The target is an acetyltransferase of the GNAT family from Oceanotoga, possibly a single domain of the full protein.

Target sequence: MKSLLKDIQICKKNYSDYIRYEIYHKKENARIGSISLKGILFINESLKKGYEFGYGINKDFWNKGIMTESVKLFSNDFFTNFKQYVLYAETLKGNIASQKVLRNNDFKIIYEKTLTYIWLKEKSF

The site is a surface of strands bordered by loops and helices, and the binder is a nanobody, numbered sequentially along its chain.

Starting nanobody: QVQLVESGGGSVQAGGSLRLSCAASGSLSSFQYLAWFRQAPGKGREGVAVIGRIIVYADAVKGRFTISQDNAKNTLYLQMNSLKPEDTAMYYCAAKDRYYWYSDNFIDEKDFYWGQGTQVTVSS

Predicted starting complex, target first:
Amino acid sequence: MKSLLKDIQICKKNYSDYIRYEIYHKKENARIGSISLKGILFINESLKKGYEFGYGINKDFWNKGIMTESVKLFSNDFFTNFKQYVLYAETLKGNIASQKVLRNNDFKIIYEKTLTYIWLKEKSF
Amino acid sequence: QVQLVESGGGSVQAGGSLRLSCAASGSLSSFQYLAWFRQAPGKGREGVAVIGRIIVYADAVKGRFTISQDNAKNTLYLQMNSLKPEDTAMYYCAAKDRYYWYSDNFIDEKDFYWGQGTQVTVSS
């Protein structure tokens, strides 16, 4: 696959209550997606304190490795700035594309619900 | 802001069928997820079926239940066939606004709008 990463720029934006990474296509100067932290302080007593995040990218840019690389850059920045927290994500069962993004970023399934999986990533030492 | 009202519950013998309906005050086509959940006595609420980018069913209901929507009637349906006593539960309609419309992330259940529930009782 020919890489589109040279044509893609990721811009971090800080808001008072959350952080969003905007994904841009350089040639068209257009935003094609984003990653946002969602404040989940804790799900239950057995889970480490952390944040859930969500992400989206224009379907014209799916299956090109862009979302996987964007999540990689995001998670590296997250663990640099939030060293004591973990990252959570939730995917529908059967959503192979989203699950592959998480697996390729070293997320692990920690719970299986009736319709979804819950994923976790911890800081690597 | 969104109101969801379930109907179509009732009592039926094992092997029977029921069709649940969920009427919405807002447009169903604007939601990222439309779902049915259920809660049996003494148990936690669990997902039954969801329409998102894909349709997903709980293993316990695959092949027996069908989720569908009719945008003209602004109604979500759950067709339940070959009912079993273990399907006895309060059934809830649920909807979730799109936060990230380009990816299919299923978000925590507390972000859903919920209906009041409709009881389904399946006798042996």

Initially, CDR3 lies along target residues G54 to I57 and reaches K38, E90 and L92. CDR2 and nearby framework meet the target loops carrying W62, N95, T114 and L115. All structures and binding effects here are computed, so however plausible, they remain unmeasured predictions. Mutations are always in the nanobody, and each trial is compared with the baseline, the best design so far.

## Trial 1: Y33K and Y100M

Y33K with Y100M is predicted to bind more weakly. The binder's Y100 rests against target S36, G54 and Y55, whereas methionine only grazes Y55 and G56. Position 33 skims target L92 either way, so losing the ring at 100 is the likelier cause.

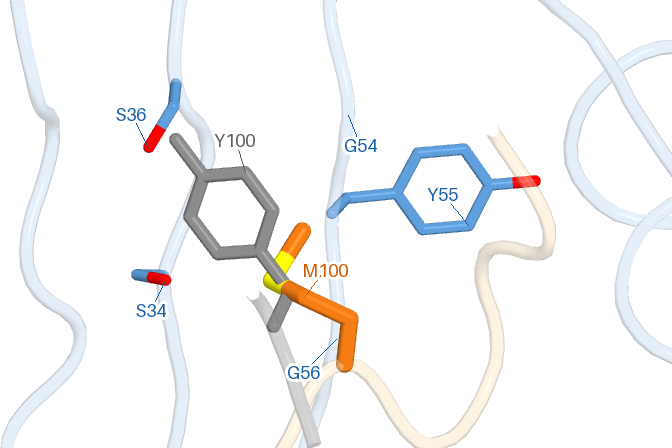
Y100M near target S36, G54, Y55 and G56, with the old side chain gray, the new one orange and target residues blue. Only one of the repeated predictions is pictured each time, with dashes for its possible hydrogen bonds; the description keeps to bonds found in a majority of the models.

## Trial 2: I54Y and F106T

I54Y and F106T are predicted to be advantageous and enter the baseline. The pose shifts: position 106 leaves target E90, L92 and T116 for G54 and Y55, where threonine hydrogen-bonds to the Y55 backbone. The binder's N105 also pairs with that backbone, and its new Y54 adds a hydrogen bond to target N95. Closer pairing with the strand plausibly helps, though neither mutation is tested alone.

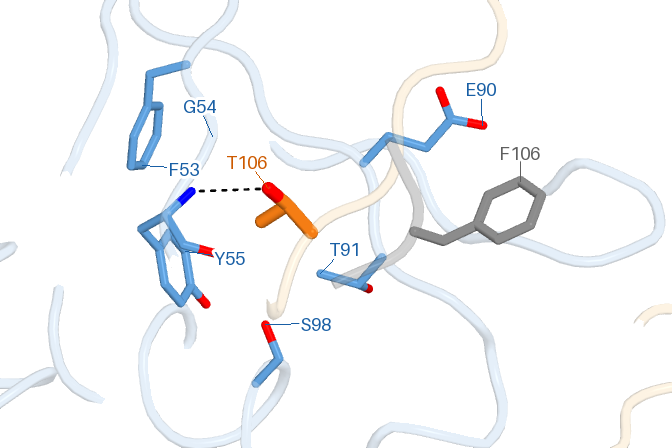
F106T near target G54, Y55 and E90, with the old binder laid onto the new pose.

## Trial 3: Y57R and N105R

Weaker binding is predicted for Y57R plus N105R. Arginine at 105 reaches target W62 but loses the backbone pairing with Y55, perhaps because a long, charged side chain fits poorly here. Position 57 stays marginal to target T114 and L115.

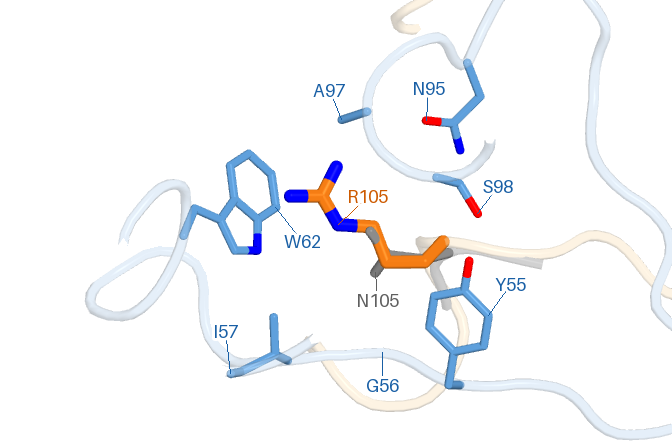
N105R among target Y55, W62, N95 and S98.

## Trial 4: V50S and A58K

V50S with A58K is predicted to be severely damaging, leaving no reliable pose. In the baseline, V50 covers target L92 and L115, and A58 sits against target T114. Serine may give up hydrophobic contact, lysine may be too large, or both.

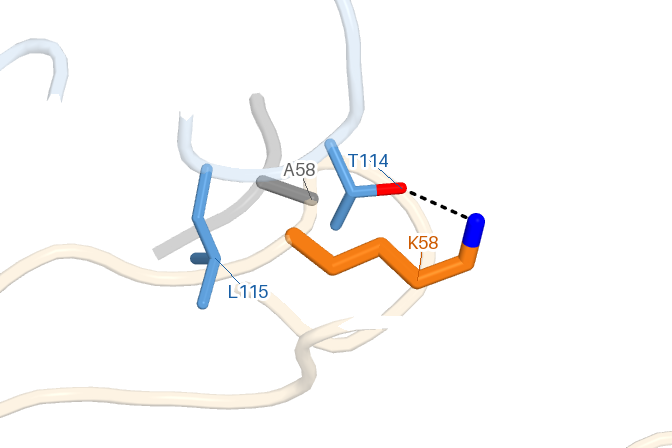
A58K beside target T114 and L115.

## Trial 5: Y99W and I107Y

Y99W and I107Y are predicted to be tolerated, without a gain, so the baseline stands. Tryptophan finds target K38, but the binder's D111 loses its salt bridge to that lysine. Tyrosine at 107 keeps the backbone bond to target E90 and trades T91 for T116.

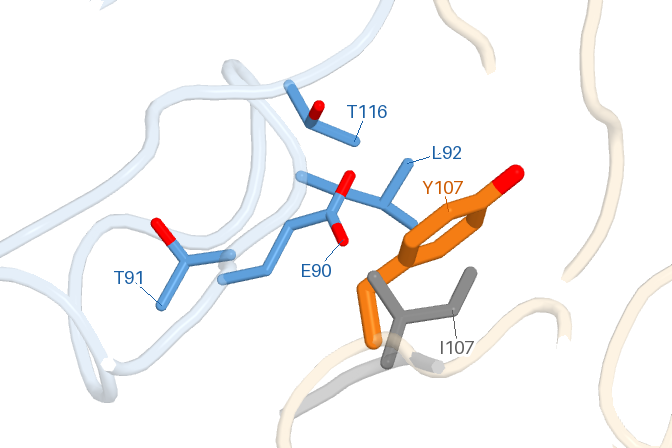
I107Y beside target E90, T91, L92 and T116.

## Trial 6: Y33H and Y102D

The Y33H, Y102D variant is predicted to bind more weakly. The binder's Y102 covers target G33, G56 and I57 and hydrogen-bonds to S34, while aspartate offers only a bond to S36. Glycines leave flat backbone exposed, which probably suits a ring. Histidine also loosens contact with target L92, and binder residues 105 and 106 lose bonds to target Y55.

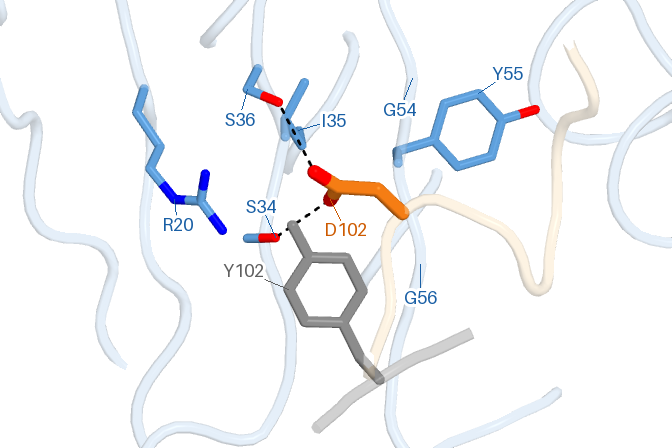
Y102D near target S34, S36 and G56, with the old binder laid onto the new pose.

## Trial 7: I107F and D108N

I107F plus D108N is predicted to bind more tightly and becomes the baseline. Phenylalanine keeps isoleucine's contacts with target E90, T91 and L92 and extends to T116. Asparagine gives up a salt bridge to target K38, but replaces a like-charge approach to E52 with a hydrogen bond. Either could contribute.

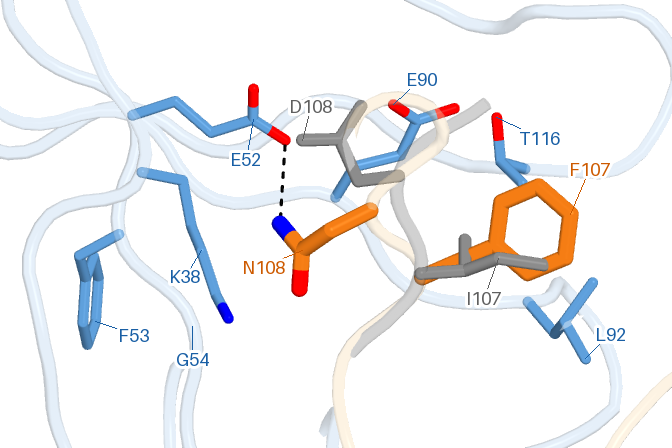
I107F and D108N with target K38, E52, E90, L92 and T116.

## Trial 8: V56K and N108P

Predicted damage from V56K with N108P is severe, and no dependable pose emerges. Lysine puts a charge where valine meets the hydrophobic target L115. Proline cannot make asparagine's bond to target E52 and may distort CDR3. Their effects cannot be separated.

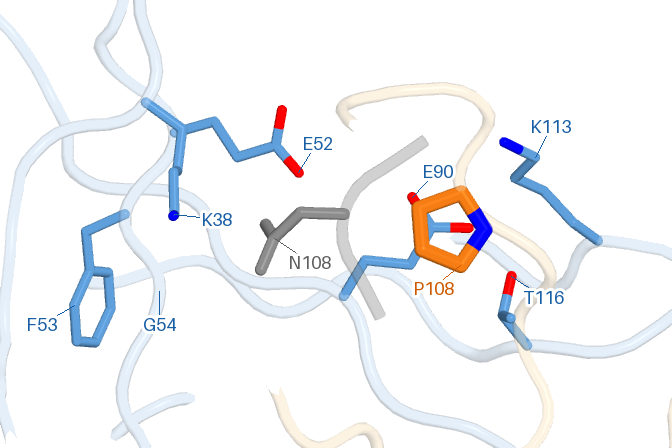
N108P near target K38, E52 and E90, with the variant laid onto the earlier design's pose.

## Trial 9: Y54I and F107L

Y54I and F107L are predicted to be damaging. Leucine still touches target L92 and T116 and adds L115, but loses E90 and T91, including the backbone bond to E90. Isoleucine at 54 drops the hydrogen bond to target N95. Both anchors may matter.

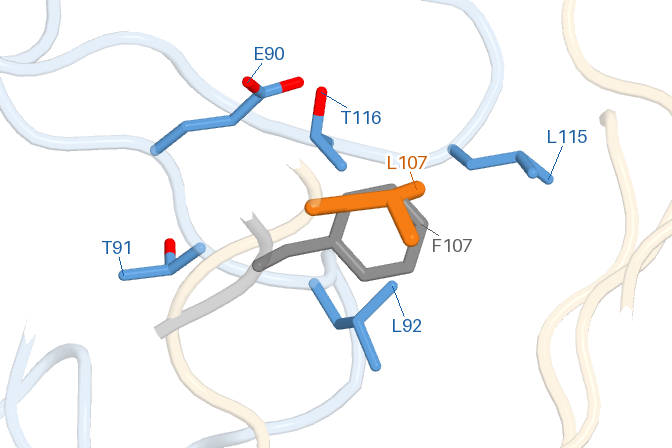
F107L among target E90, T91, L92, L115 and T116.

## Trial 10: R53Q and N105M

Tighter binding is predicted for R53Q with N105M, and both are carried forward. Position 53 touches target W62 before and after. Methionine loses asparagine's bond to the target I57 backbone, but keeps its own main-chain bonds and reaches target W62, M67, A97 and S98. Filling this largely hydrophobic pocket is the probable benefit.

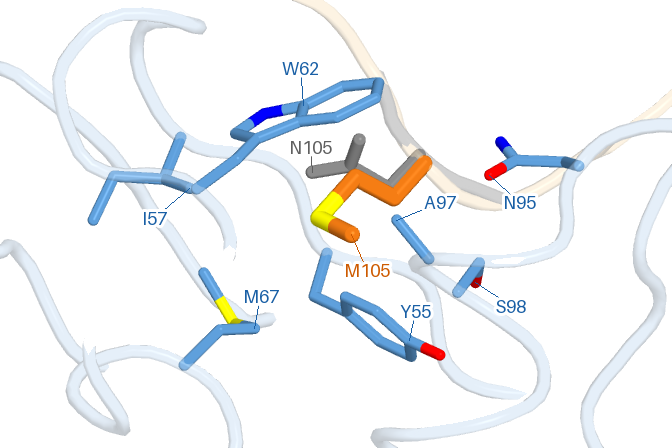
N105M among target Y55, W62, M67, A97 and S98.

## Trial 11: Y100S and T106Y

Y100S plus T106Y is predicted to bind more weakly. By now the binder's Y100 only brushes target N58, so serine has little contact to lose. Tyrosine at 106 gains a hydrogen bond to target K38 but forfeits threonine's bonds to the Y55 backbone, and the D111 salt bridge to target K38 goes too. The ring seems too bulky for close strand pairing.

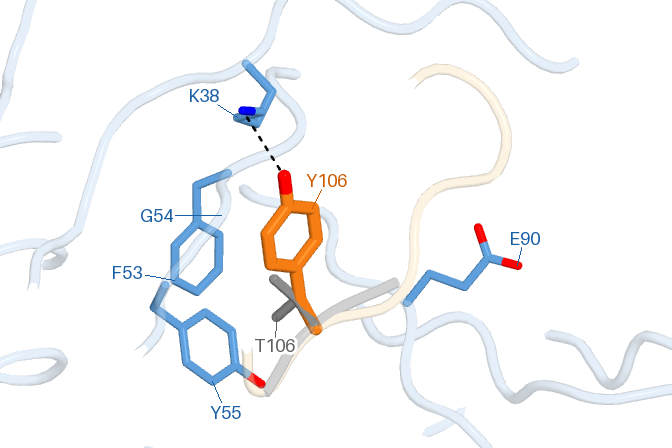
T106Y beside target K38, G54 and Y55.

## Trial 12: Y54G and N108L

Y54G with N108L is predicted to be tolerated, leaving the baseline unchanged. Glycine abandons target G94 and N95, although the binder's Q53 now reaches N95. Leucine lies against target K38 and E52 without a hydrogen bond. Neither original side chain appears essential in this setting.

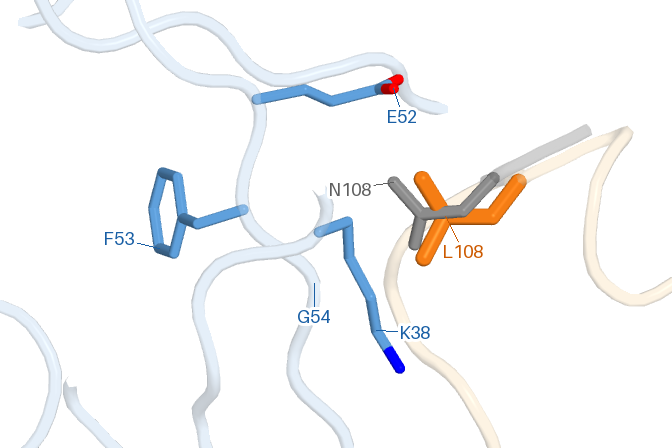
N108L beside target K38 and E52.

## Trial 13: Y102W and D111Q

Little change in binding is predicted for Y102W and D111Q, and neither is kept. Tryptophan retains tyrosine's contacts and spreads onto target R31, I32 and N58, while glutamine loses the salt bridge to target K38. The effects may cancel, or both may be small.

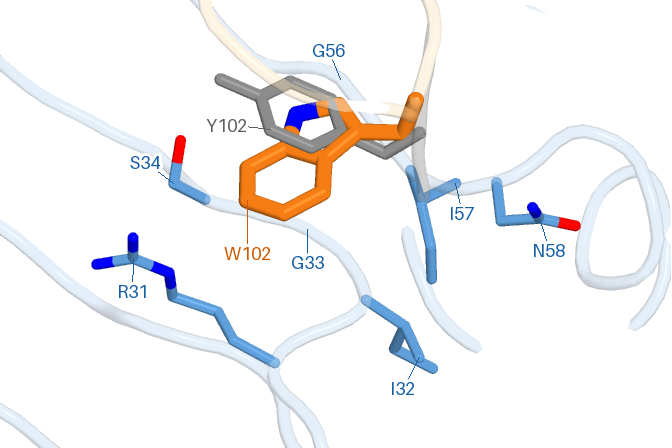
Y102W with target R31, I32, G33, G56, I57 and N58.

## Trial 14: Y57T and M105Y

Y57T combined with M105Y is predicted to be damaging. Tyrosine at 105 adds contacts with target I57 and V101 and a hydrogen bond to W62, yet the binder's T106 loses its main-chain pairing with target Y55. The rigid ring may push the loop out of place. Position 57 remains peripheral, though its contribution is not excluded.

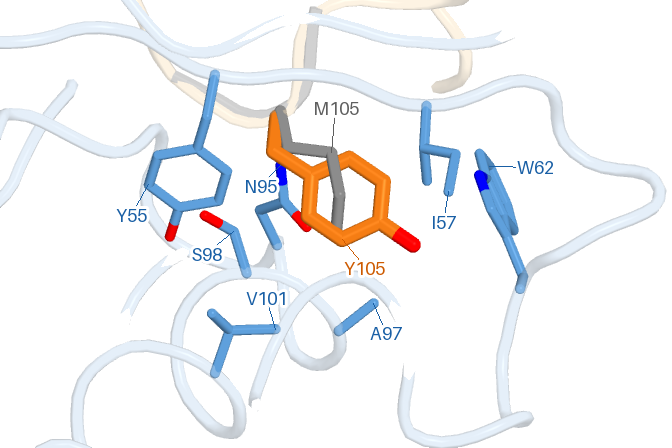
M105Y among target Y55, I57, W62 and V101.

## Trial 15: Y54I and M105N

The reversions Y54I and M105N are predicted to weaken binding. Isoleucine keeps target G94 and N95 and adds L92. Asparagine regains its bond to the target I57 backbone but withdraws from W62, M67 and A97. Since even glycine is tolerated at 54 in trial 12, the vacated pocket is the likelier cause.

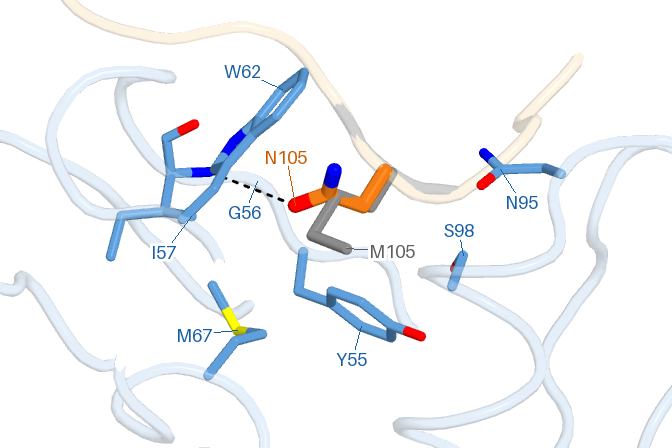
M105N among target Y55, I57, W62 and M67.

## Trial 16: V50I and N108D

V50I and N108D are predicted to be tolerated, with no advantage, and are not adopted. Isoleucine covers target L92 and L115 as valine does. Aspartate regains the salt bridge to target K38 along with the like-charge approach to E52. This hints that I107F supplies more of the gain in trial 7.

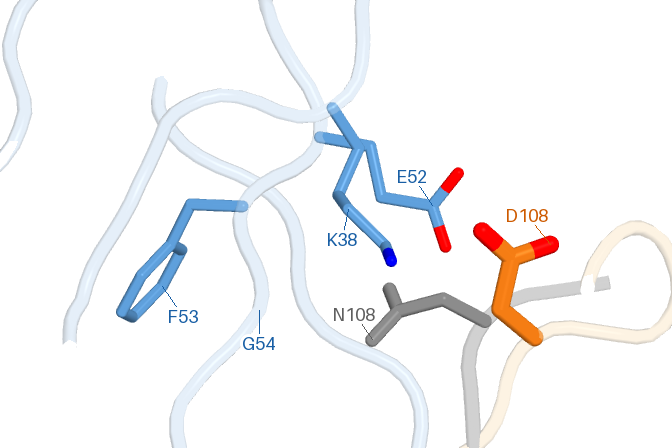
N108D beside target K38 and E52.

## Trial 17: T106S and N108Q

With T106S and N108Q, the nanobody is predicted to bind more weakly. Serine preserves the bonds to the target Y55 backbone but, lacking threonine's methyl, loses contact with G54. Glutamine touches target E52 without hydrogen-bonding, and the binder's D111 loses its salt bridge to target K38. Position 108 accepts leucine and aspartate elsewhere, which points tentatively to the missing methyl.

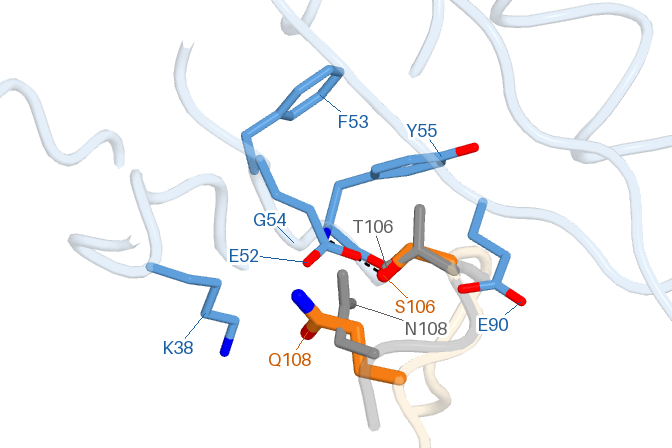
T106S and N108Q with target K38, E52, G54 and Y55.

## Trial 18: A58N and F107D

A58N plus F107D is predicted to be severely damaging, with no credible pose. Aspartate replaces the ring over target L92 and T116 with a negative charge near E90, a likely mismatch. Asparagine may also crowd target T114.

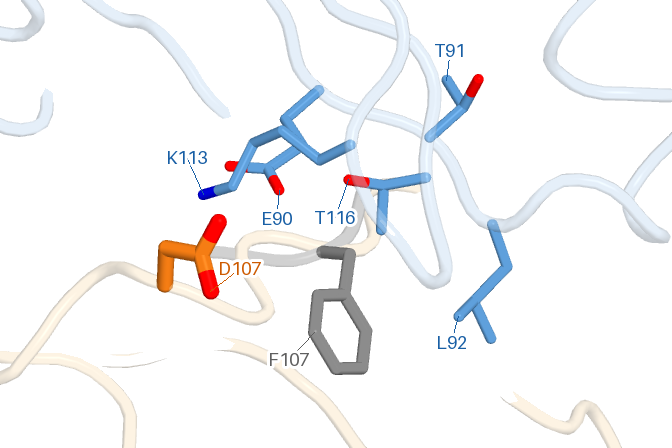
F107D near target E90, L92 and T116, with the variant laid onto the earlier design's pose.

## The resulting design

The best design is the one from trial 10, carrying R53Q, I54Y, N105M, F106T, I107F and D108N. It has a confidently modelled interface and is predicted to bind much more tightly than the starting nanobody.

Final nanobody: QVQLVESGGGSVQAGGSLRLSCAASGSLSSFQYLAWFRQAPGKGREGVAVIGQYIVYADAVKGRFTISQDNAKNTLYLQMNSLKPEDTAMYYCAAKDRYYWYSDMTFNEKDFYWGQGTQVTVSS

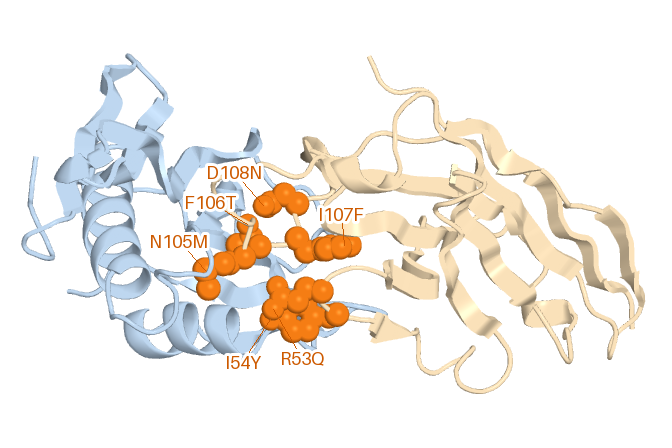
The whole final complex, with the target pale blue, the binder pale orange and side chains that differ from the start as orange spheres.

## What this target wants

The predictions favor a CDR3 that makes backbone hydrogen bonds to target Y55, I57 and E90, with side chains that fit without disturbing them. Binder positions 105 to 107 form the core. They favor flexible, hydrophobic methionine at 105 for the target's W62/M67 pocket, small, branched threonine at 106 over target G54 and Y55, and phenylalanine at 107 over target L92 and T116. An aromatic at 102 suits the target's glycine-rich patch.

Around that core, the models favor valine or isoleucine at 50, valine at 56 and alanine at 58, facing target L92, L115 and T114. Positions 54 and 108 are more permissive. Since mutations come in pairs, individual preferences are inferences, but the choices to avoid appear to be charge at 56, 102, 105 or 107, tyrosine at 105 or 106, serine at 50 or 106, larger residues at 58 and proline at 108. Extra contacts bring no predicted gain in the variants that lose backbone pairing.